# Reshaping a minibinder against a Rhodobacter arylsulfate sulfotransferase

The target is an arylsulfate sulfotransferase from an unclassified Rhodobacter, possibly just one domain of it.

Target sequence: MKIQKKHSLNLRGHQTSVSLEPQFWQAFKYIADQKQIGINALASEIDEGRVPQAGLASSIRLYVLTHYQKRAT

The starting minibinder, 80 residues long: SEEEDEEEDLEELLILMQILLEMADSPDPDFKEVVKNILEYYRKRLPGLKPDSPRYSIVKEIVEIAERIIEIIEREMQEQ

The predicted pose of the binder on its target:
Amino acid sequence: MKIQKKHSLNLRGHQTSVSLEPQFWQAFKYIADQKQIGINALASEIDEGRVPQAGLASSIRLYVLTHYQKRAT
Amino acid sequence: SEEEDEEEDLEELLILMQILLEMADSPDPDFKEVVKNILEYYRKRLPGLKPDSPRYSIVKEIVEIAERIIEIIEREMQEQ
């Protein structure tokens, strides 16, 4: 069984939370740091770009995986 | 050309390996294409790595986990 942990986010003034595996959350924070923006700002960008049927947690997982796919050199 | 900051490169590879390992437990078909791209990239890179290096071991695991994820997703597609 995967262990997911709940993480709080503030998206443009309203509170939400996502449940993510620790490795996905760790990678998400790492990417935000590389981009020199806060995790709330990165999550807001993802939330604005996601398709309506995709959950925020699933969209963050996809974002993280896509980041590593694009970095392959 | 080798990066001076090899420890950070290994850390990034370890994070990717752990992400794929977590994913393999219950793969999401929506990730099939991105996982296939990751598989292709690292499969091509593996022969150029020294076989007794930590990097080789980690990349080999990434390839094997990615292959397993694709197998599971393709099997589940038969169910729709």
């Amino acid at each position: 069984m995967k262990i997911q942990k709940k993480h709080s986010l503030n998206l443009r003034g309203h509170q939400t939370s996502v449940s993510l595996e620790p490795q996905f959350w760790q990678a998400f924070k790492y990417i935000a740091d590389q981009k020199q923006i806060g995790i709330n700002a990165l999550a807001s960008e993802i939330d604005e770009g996601r398709v309506p049927q995709a959950g925020l947690a699933s969209s963050i997982r996809l974002y993280v995986l896509t980041h590593y796919q694009k970095r392959a050199t | 050309s080798e990066e001076e900051d090899e420890e950070e490169d290994l850390e990034e590879l370890l994070i990717l390996m752990q992400i794929l390992l977590e994913m393999a437990d219950s793969p999401d078909p929506d990730f099939k294409e991105v996982v296939k791209n990751i598989l292709e990239y690292y499969r091509k890179r593996l022969p150029g790595l020294k076989p007794d290096s930590p990097r080789y071991s980690i990349v080999k695991e990434i390839v094997e986990i990615a292959e397993r994820i694709i197998e599971i997703i393709e099997r589940e597609m038969q169910e729709q």

The site is mostly helical, taking in target residues from E21 to A27 and from Q53 to T73. All effects described here are computed, by assessing the binding interface in predicted structures, rather than measured.

Each round alters the working design, meaning the best binder so far. The starting design cannot be placed reliably on the target.

## Round 1: R to M at position 45

What does methionine do in place of R45, on the binder's second helix, where contacts are still unknown?

The variant ranks about the same and is set aside. Its placement remains too uncertain to suggest a reason.

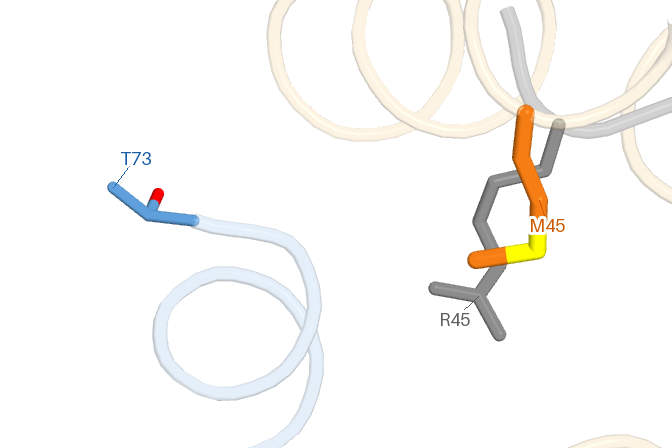
R to M at position 45 near target T73, with the old side chain gray, the new one orange and the target's residues blue. In every panel, a dashed line is a polar contact in that particular model; the description keeps to bonds found in a majority of the models.

## Round 2: D to R at position 9, I to L at position 19

What follows from changing D9 and I19, both on the first helix of the still unplaced binder?

The modelled interface improves, and this becomes the working design. The binder now docks convincingly, with L19 against target Q23, F24, V64, L65 and Y68, while R9 makes no consistent contact. Leucine's shape may suit this largely hydrophobic patch, and both new residues favor helices, but neither substitution can be credited alone.

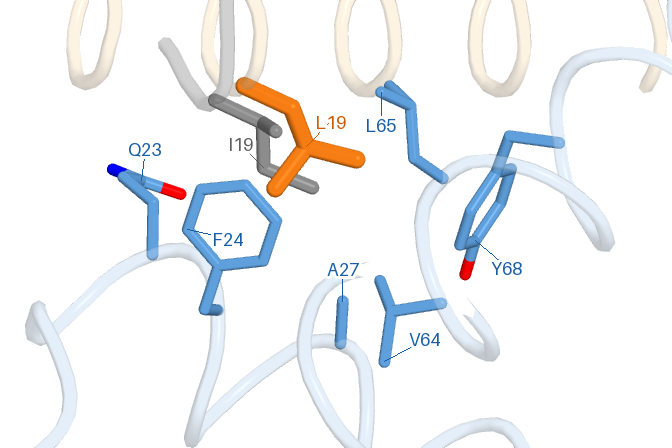
I to L at position 19, with target Q23, F24, A27, V64, L65 and Y68.

## Round 3: E to Y at position 22, D to S at position 28

Binder E22 rests on target Q23 and F24, near the similarly charged E21, and binder loop residue D28 grazes target S58. What if they become tyrosine and serine?

The variant ranks lower, and its placement becomes uncertain. Tyrosine's bulk or the loss of the loop's charge may outweigh any relief from repulsion.

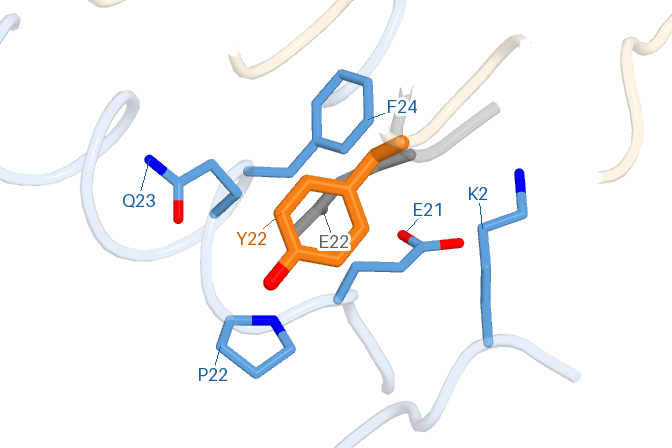
E to Y at position 22, with target K2 and E21 through F24.

## Round 4: L to P at position 16

How does proline fare where binder L16 leans on target Y68?

It scores below the working design, with no dependable docking. Proline lacks the backbone hydrogen needed within a helix, so it probably distorts the first helix.

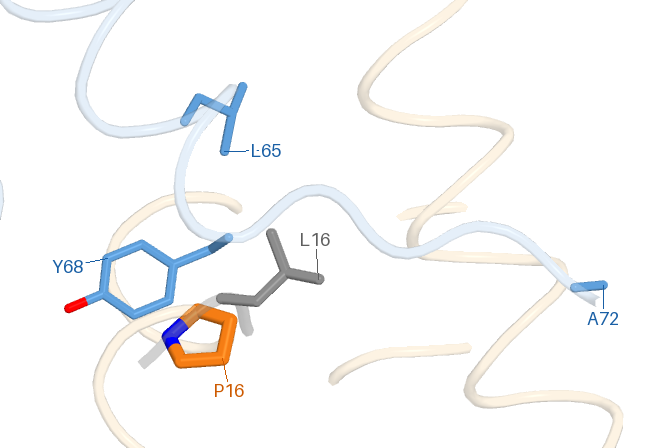
L to P at position 16, with target L65, Y68 and A72.

## Round 5: I to M at position 15

Binder I15 also touches target Y68. What does methionine do here?

The ranking holds about level, so I15 stays. M15 reaches target A27 and Y30 as well as Y68, and contacts appear elsewhere, but the wider footprint brings no clear benefit.

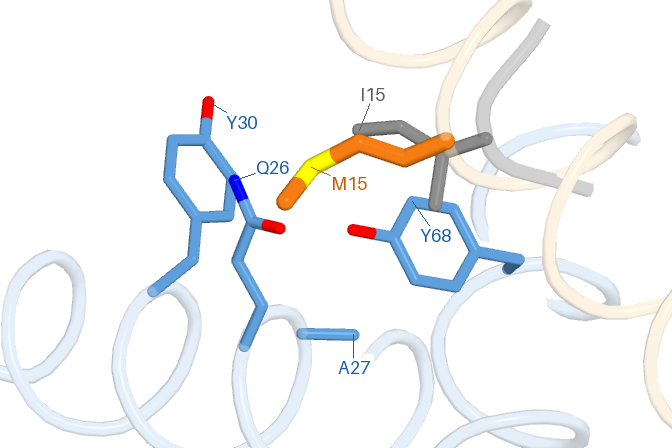
I to M at position 15, with target Q26, A27, Y30 and Y68.

## Round 6: E to G at position 12

Binder E12 lies against target Y68 and R71, forming a salt bridge with the latter. What happens with glycine?

The modelled interface deteriorates, leaving the binder's position unclear. Glycine removes the side chain and tends to loosen helices, and either could be responsible.

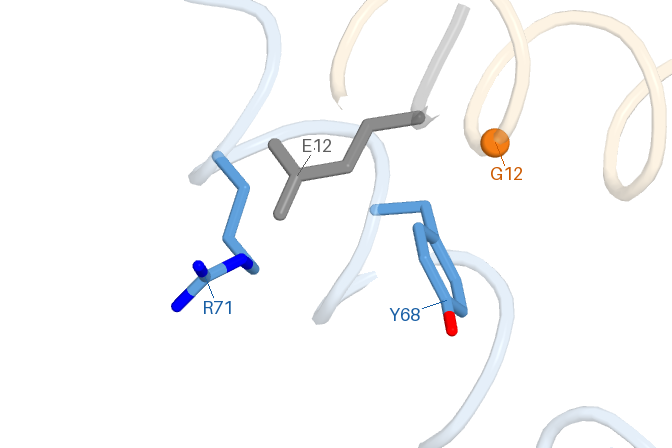
E to G at position 12, overlaid on the earlier pose, with target Y68 and R71.

## Round 7: F to P at position 31

On the binder's second helix, F31 covers target R61, L62 and L65. What is the effect of proline?

The variant ranks far worse and cannot be placed reliably. Losing the ring's hydrophobic surface while constraining the backbone is a plausible cause.

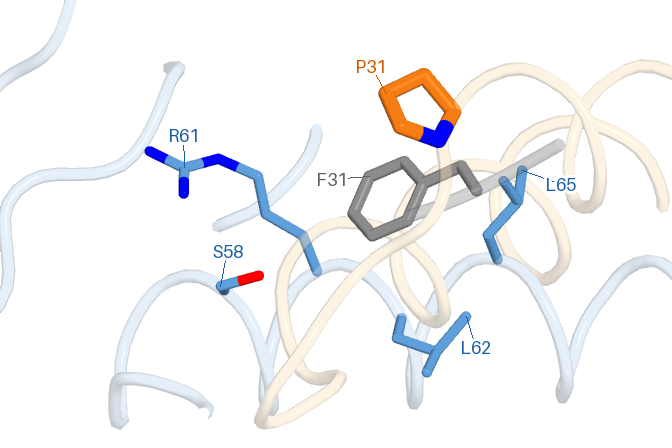
F to P at position 31, overlaid on the earlier pose, with target S58, R61, L62 and L65.

## Round 8: L to W at position 20, D to M at position 25

Binder L20 only brushes target L65, as binder loop residue D25 does target M1. How do larger, hydrophobic replacements fare?

The pair scores far below the working design, and no trustworthy arrangement emerges. Such light original contacts explain little, though tryptophan might crowd the binder's helices or methionine unsettle its loop.

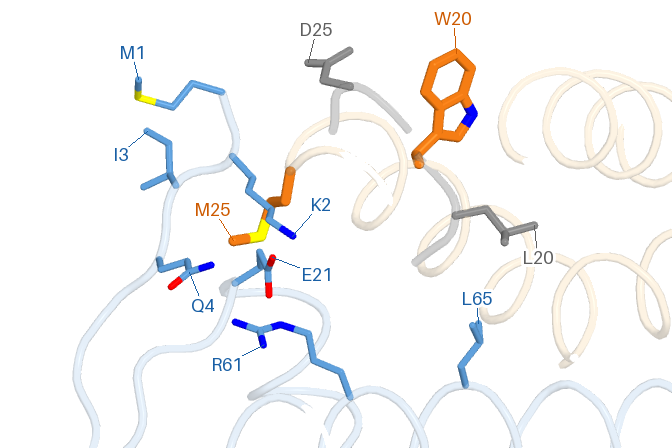
L to W at position 20 and D to M at position 25, overlaid on the earlier pose, with target M1 through Q4, E21, R61 and L65.

## Round 9: I to Y at position 15

What if binder I15, beside target Y68, becomes a tyrosine itself?

The design ranks worse, and its docking is uncertain. A rigid ring with a polar tip may be harder to accommodate than flexible methionine.

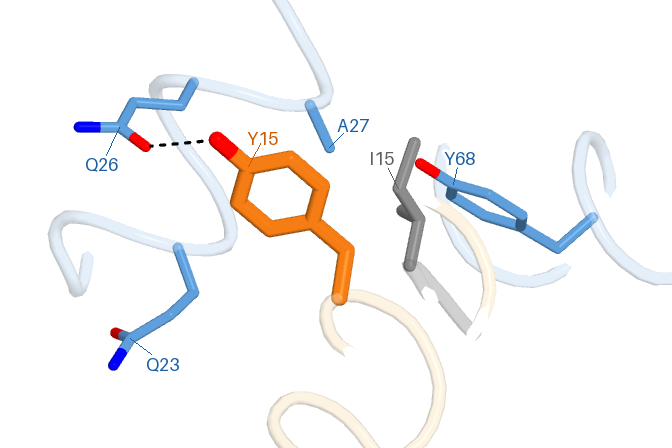
I to Y at position 15, with target Q23, Q26, A27 and Y68.

## Round 10: I to F at position 15, E to A at position 22

Binder I15 meets target Y68, and binder E22 meets target Q23 and F24. What do phenylalanine and alanine bring?

The ranking is essentially unchanged, and neither is kept. F15 touches target A27 and Y68, and A22 touches target E21. Tyrosine's difficulty at position 15 may therefore lie in its hydroxyl, although these two substitutions could offset each other.

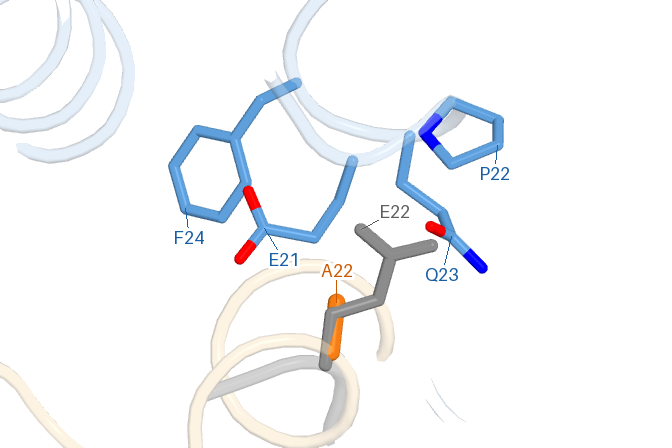
E to A at position 22, with target E21 through F24.

## Round 11: E to D at position 12, Q to Y at position 18

Binder E12 pairs with target R71, while binder Q18 skims target Q23. What comes of shortening the first and enlarging the second?

The variant scores about level and is not adopted. D12 keeps the salt bridge and the contact with target Y68, suggesting that a shorter acid suffices. Y18 settles against target Q23 without evident gain.

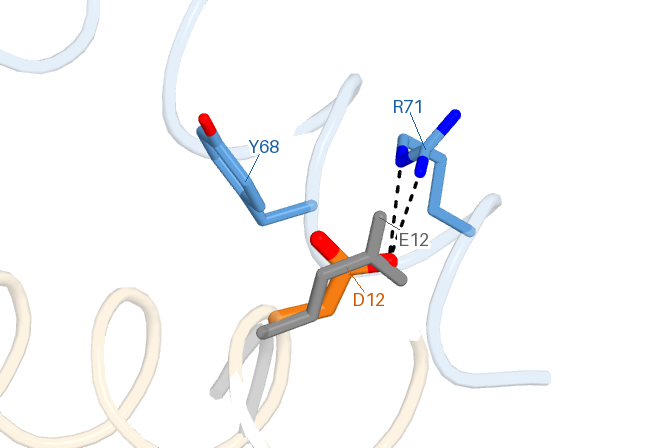
E to D at position 12, with target Y68 and R71.

## Round 12: E to Q at position 22

Binder E22 sits on target Q23 and F24, close to the negative E21. Does neutral glutamine make a difference?

The design ranks much as before, so E22 remains. Q22 contacts target K2, E21, Q23 and F24, and the like charges appear to cost little.

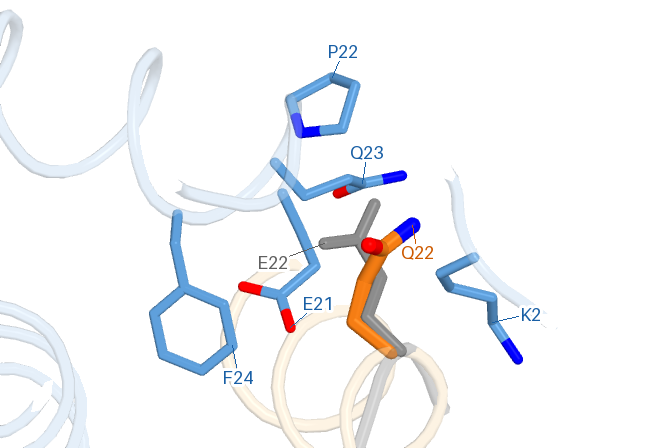
E to Q at position 22, with target K2 and E21 through F24.

## Round 13: E to N at position 12

How does asparagine compare with binder E12, which touches target Y68 and forms the salt bridge to R71?

It ranks far higher and enters the working design. N12 gives up the salt bridge, hydrogen bonds to the backbone of target R71, and lies against target Y68, R71 and A72. Binder R9 and L13 gain contact with target A72, while binder Y42 loses it. The short amide probably lets this end of the first helix sit closer.

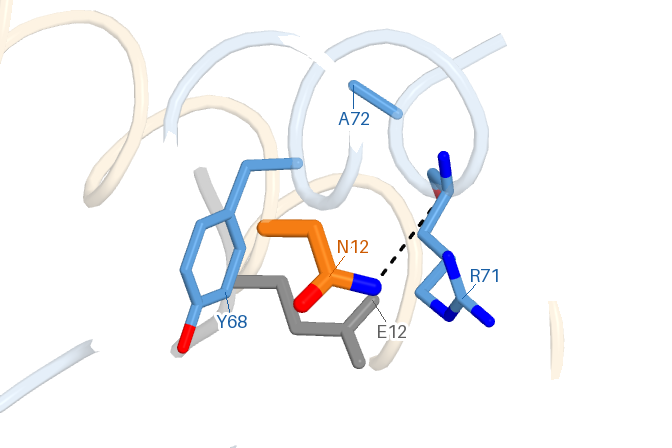
E to N at position 12, with target Y68, R71 and A72.

## Round 14: E to A at position 71

Binder E71, on the third helix, has no lasting contact with the target. What does alanine do there?

The modelled interface deteriorates sharply. A71 has no lasting contact either, yet the binder shifts and its N12 loses the hydrogen bond to target R71. Local contacts do not explain this; an indirect effect on the binder's fold is possible.

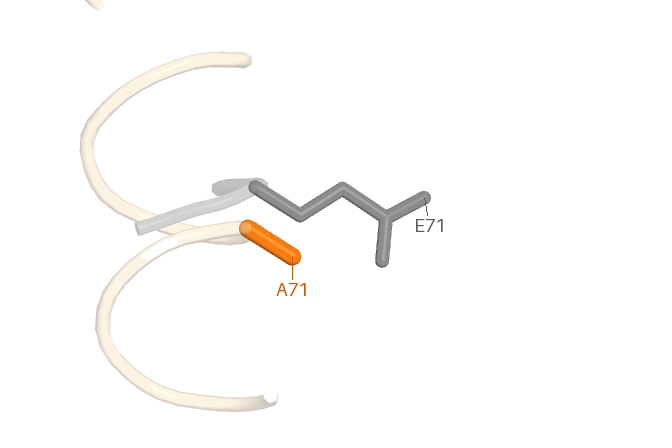
E to A at position 71, with the old binder overlaid on the new pose and no target residue near enough to draw.

## Round 15: E to Q at position 22

With N12 present, binder E22 hydrogen bonds to the backbone of target Q23 and F24, still near target E21. How does glutamine fare in this setting?

It ranks about equal, and E22 is retained. Q22 touches target K2, E21, Q23 and F24 without those bonds, so reduced repulsion and added contact may balance their loss.

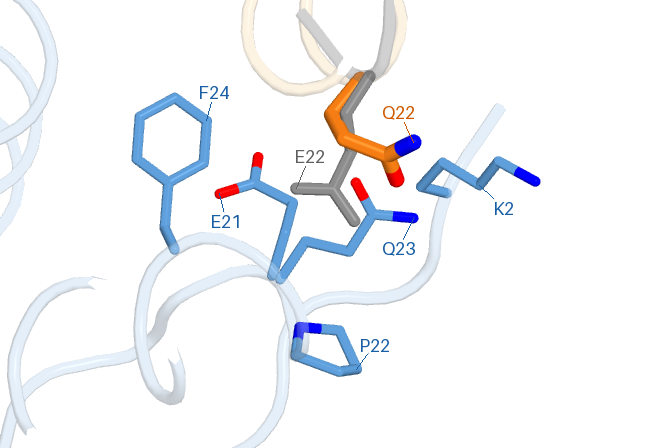
E to Q at position 22, beside target K2 and E21 through F24.

## Round 16: N to F at position 12, L to K at position 19

Binder N12 bonds to target R71, and binder L19 nestles among target Q23, F24, V64, L65 and Y68. What if they become phenylalanine and lysine?

The variant is predicted to bind far more weakly. In a shifted pose, F12 retains only target Y68, and K19 lies by target E21, Q23 and F24. Both the lost hydrogen bond and a charge unsuited to the hydrophobic patch could contribute.

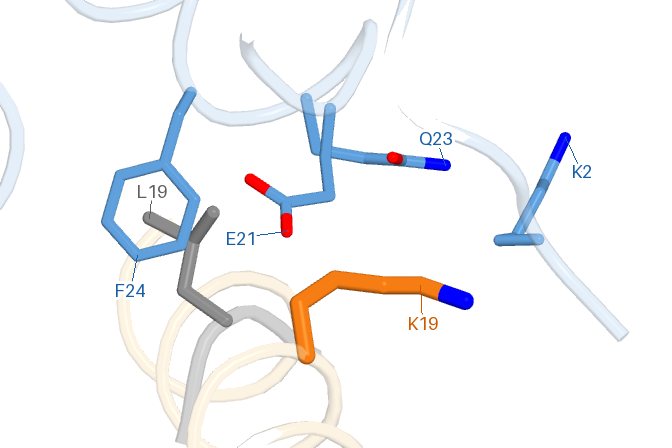
L to K at position 19, with the old binder overlaid on the new pose, beside target K2, E21, Q23 and F24.

## Round 17: I to T at position 15, I to F at position 38

Binder I15 and I38 touch target Y68 and Q69, respectively. How do threonine and phenylalanine compare?

Together they rank far lower. The binder moves, with T15 meeting target Q23 and F38 spreading over target L65, Y68 and Q69, while binder N12 loses its backbone bond. The larger ring may displace the first helix, or polar threonine may hold it less well.

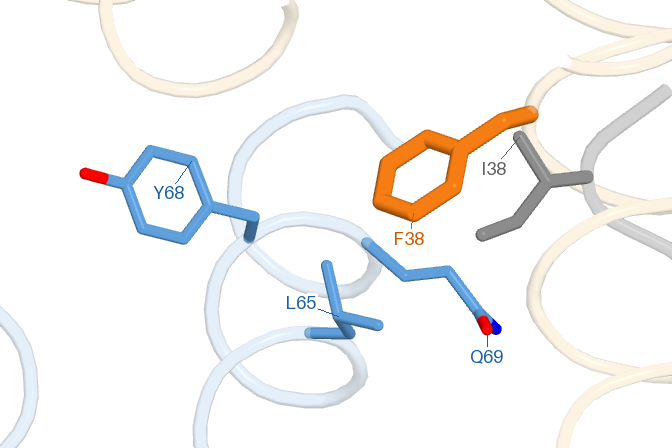
I to F at position 38, with target L65, Y68 and Q69.

## Round 18: D to I at position 30, F to T at position 31

Binder D30 has no regular target partner, while F31 lies across target R61, L62 and L65. What happens with isoleucine and threonine?

The modelled interface improves greatly, and both are kept. I30 reaches target A54, S58 and L62, while T31 retains target L62 and L65. Binder D28 now presses against target S58 and R61, although binder L19 leaves target L65. A new hydrophobic contact beside a smaller residue may let the loop approach, but the two effects cannot be separated.

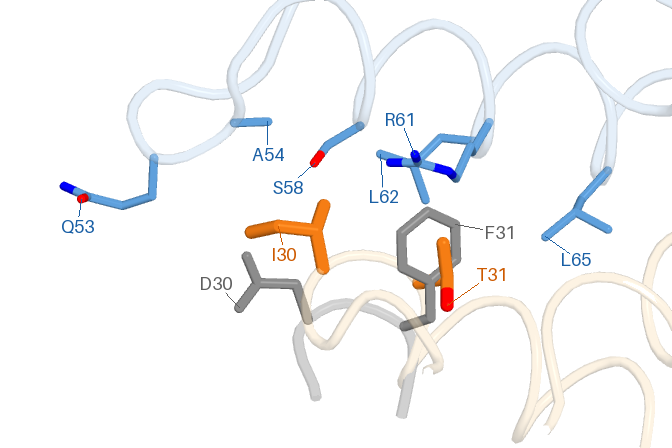
D to I at position 30 and F to T at position 31, with target Q53, A54, S58, R61, L62 and L65.

## What does this target want from a binder?

The best design, from round 18, carries R9, N12, L19, I30 and T31. It ranks far above the start, with a confidently predicted interface.

Final sequence: SEEEDEEERLENLLILMQLLLEMADSPDPITKEVVKNILEYYRKRLPGLKPDSPRYSIVKEIVEIAERIIEIIEREMQEQ

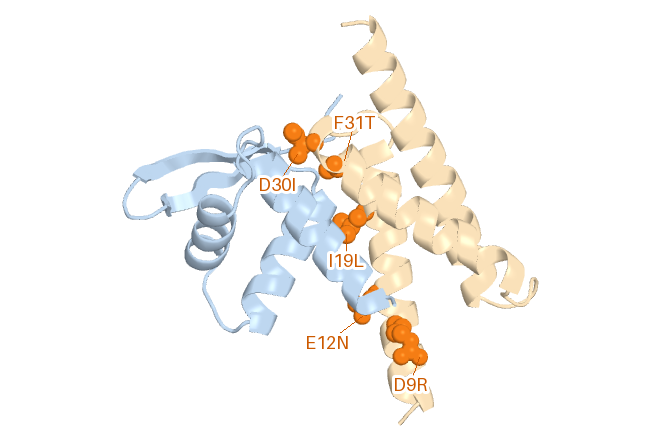
The final complex, with the target pale blue, the binder pale orange and side chains that differ from the start as orange spheres.

On the binder's first helix, the predictions favor leucine at 19 facing target F24, V64 and Y68, flanked by hydrophobic residues at 15, 16 and 23. The clearest single gain is asparagine at 12, bonded to the backbone of target R71. Position 22 accepts glutamate or glutamine.

Further along, they favor isoleucine at 30 paired with threonine at 31 over target L62. Binder D28 adds a hydrogen bond to target S58 and a salt bridge to target R61. Binder V34 covers target L62 and L65, while binder I38 and Y42 meet target Q69.

The predictions argue against proline at 16 or 31, glycine at 12, tyrosine at 15 and, even away from the interface, alanine at 71. Lysine at 19, threonine at 15, methionine at 25, serine at 28 and large rings at 12, 20, 22 or 38 also look unfavorable, though each is seen only alongside another substitution.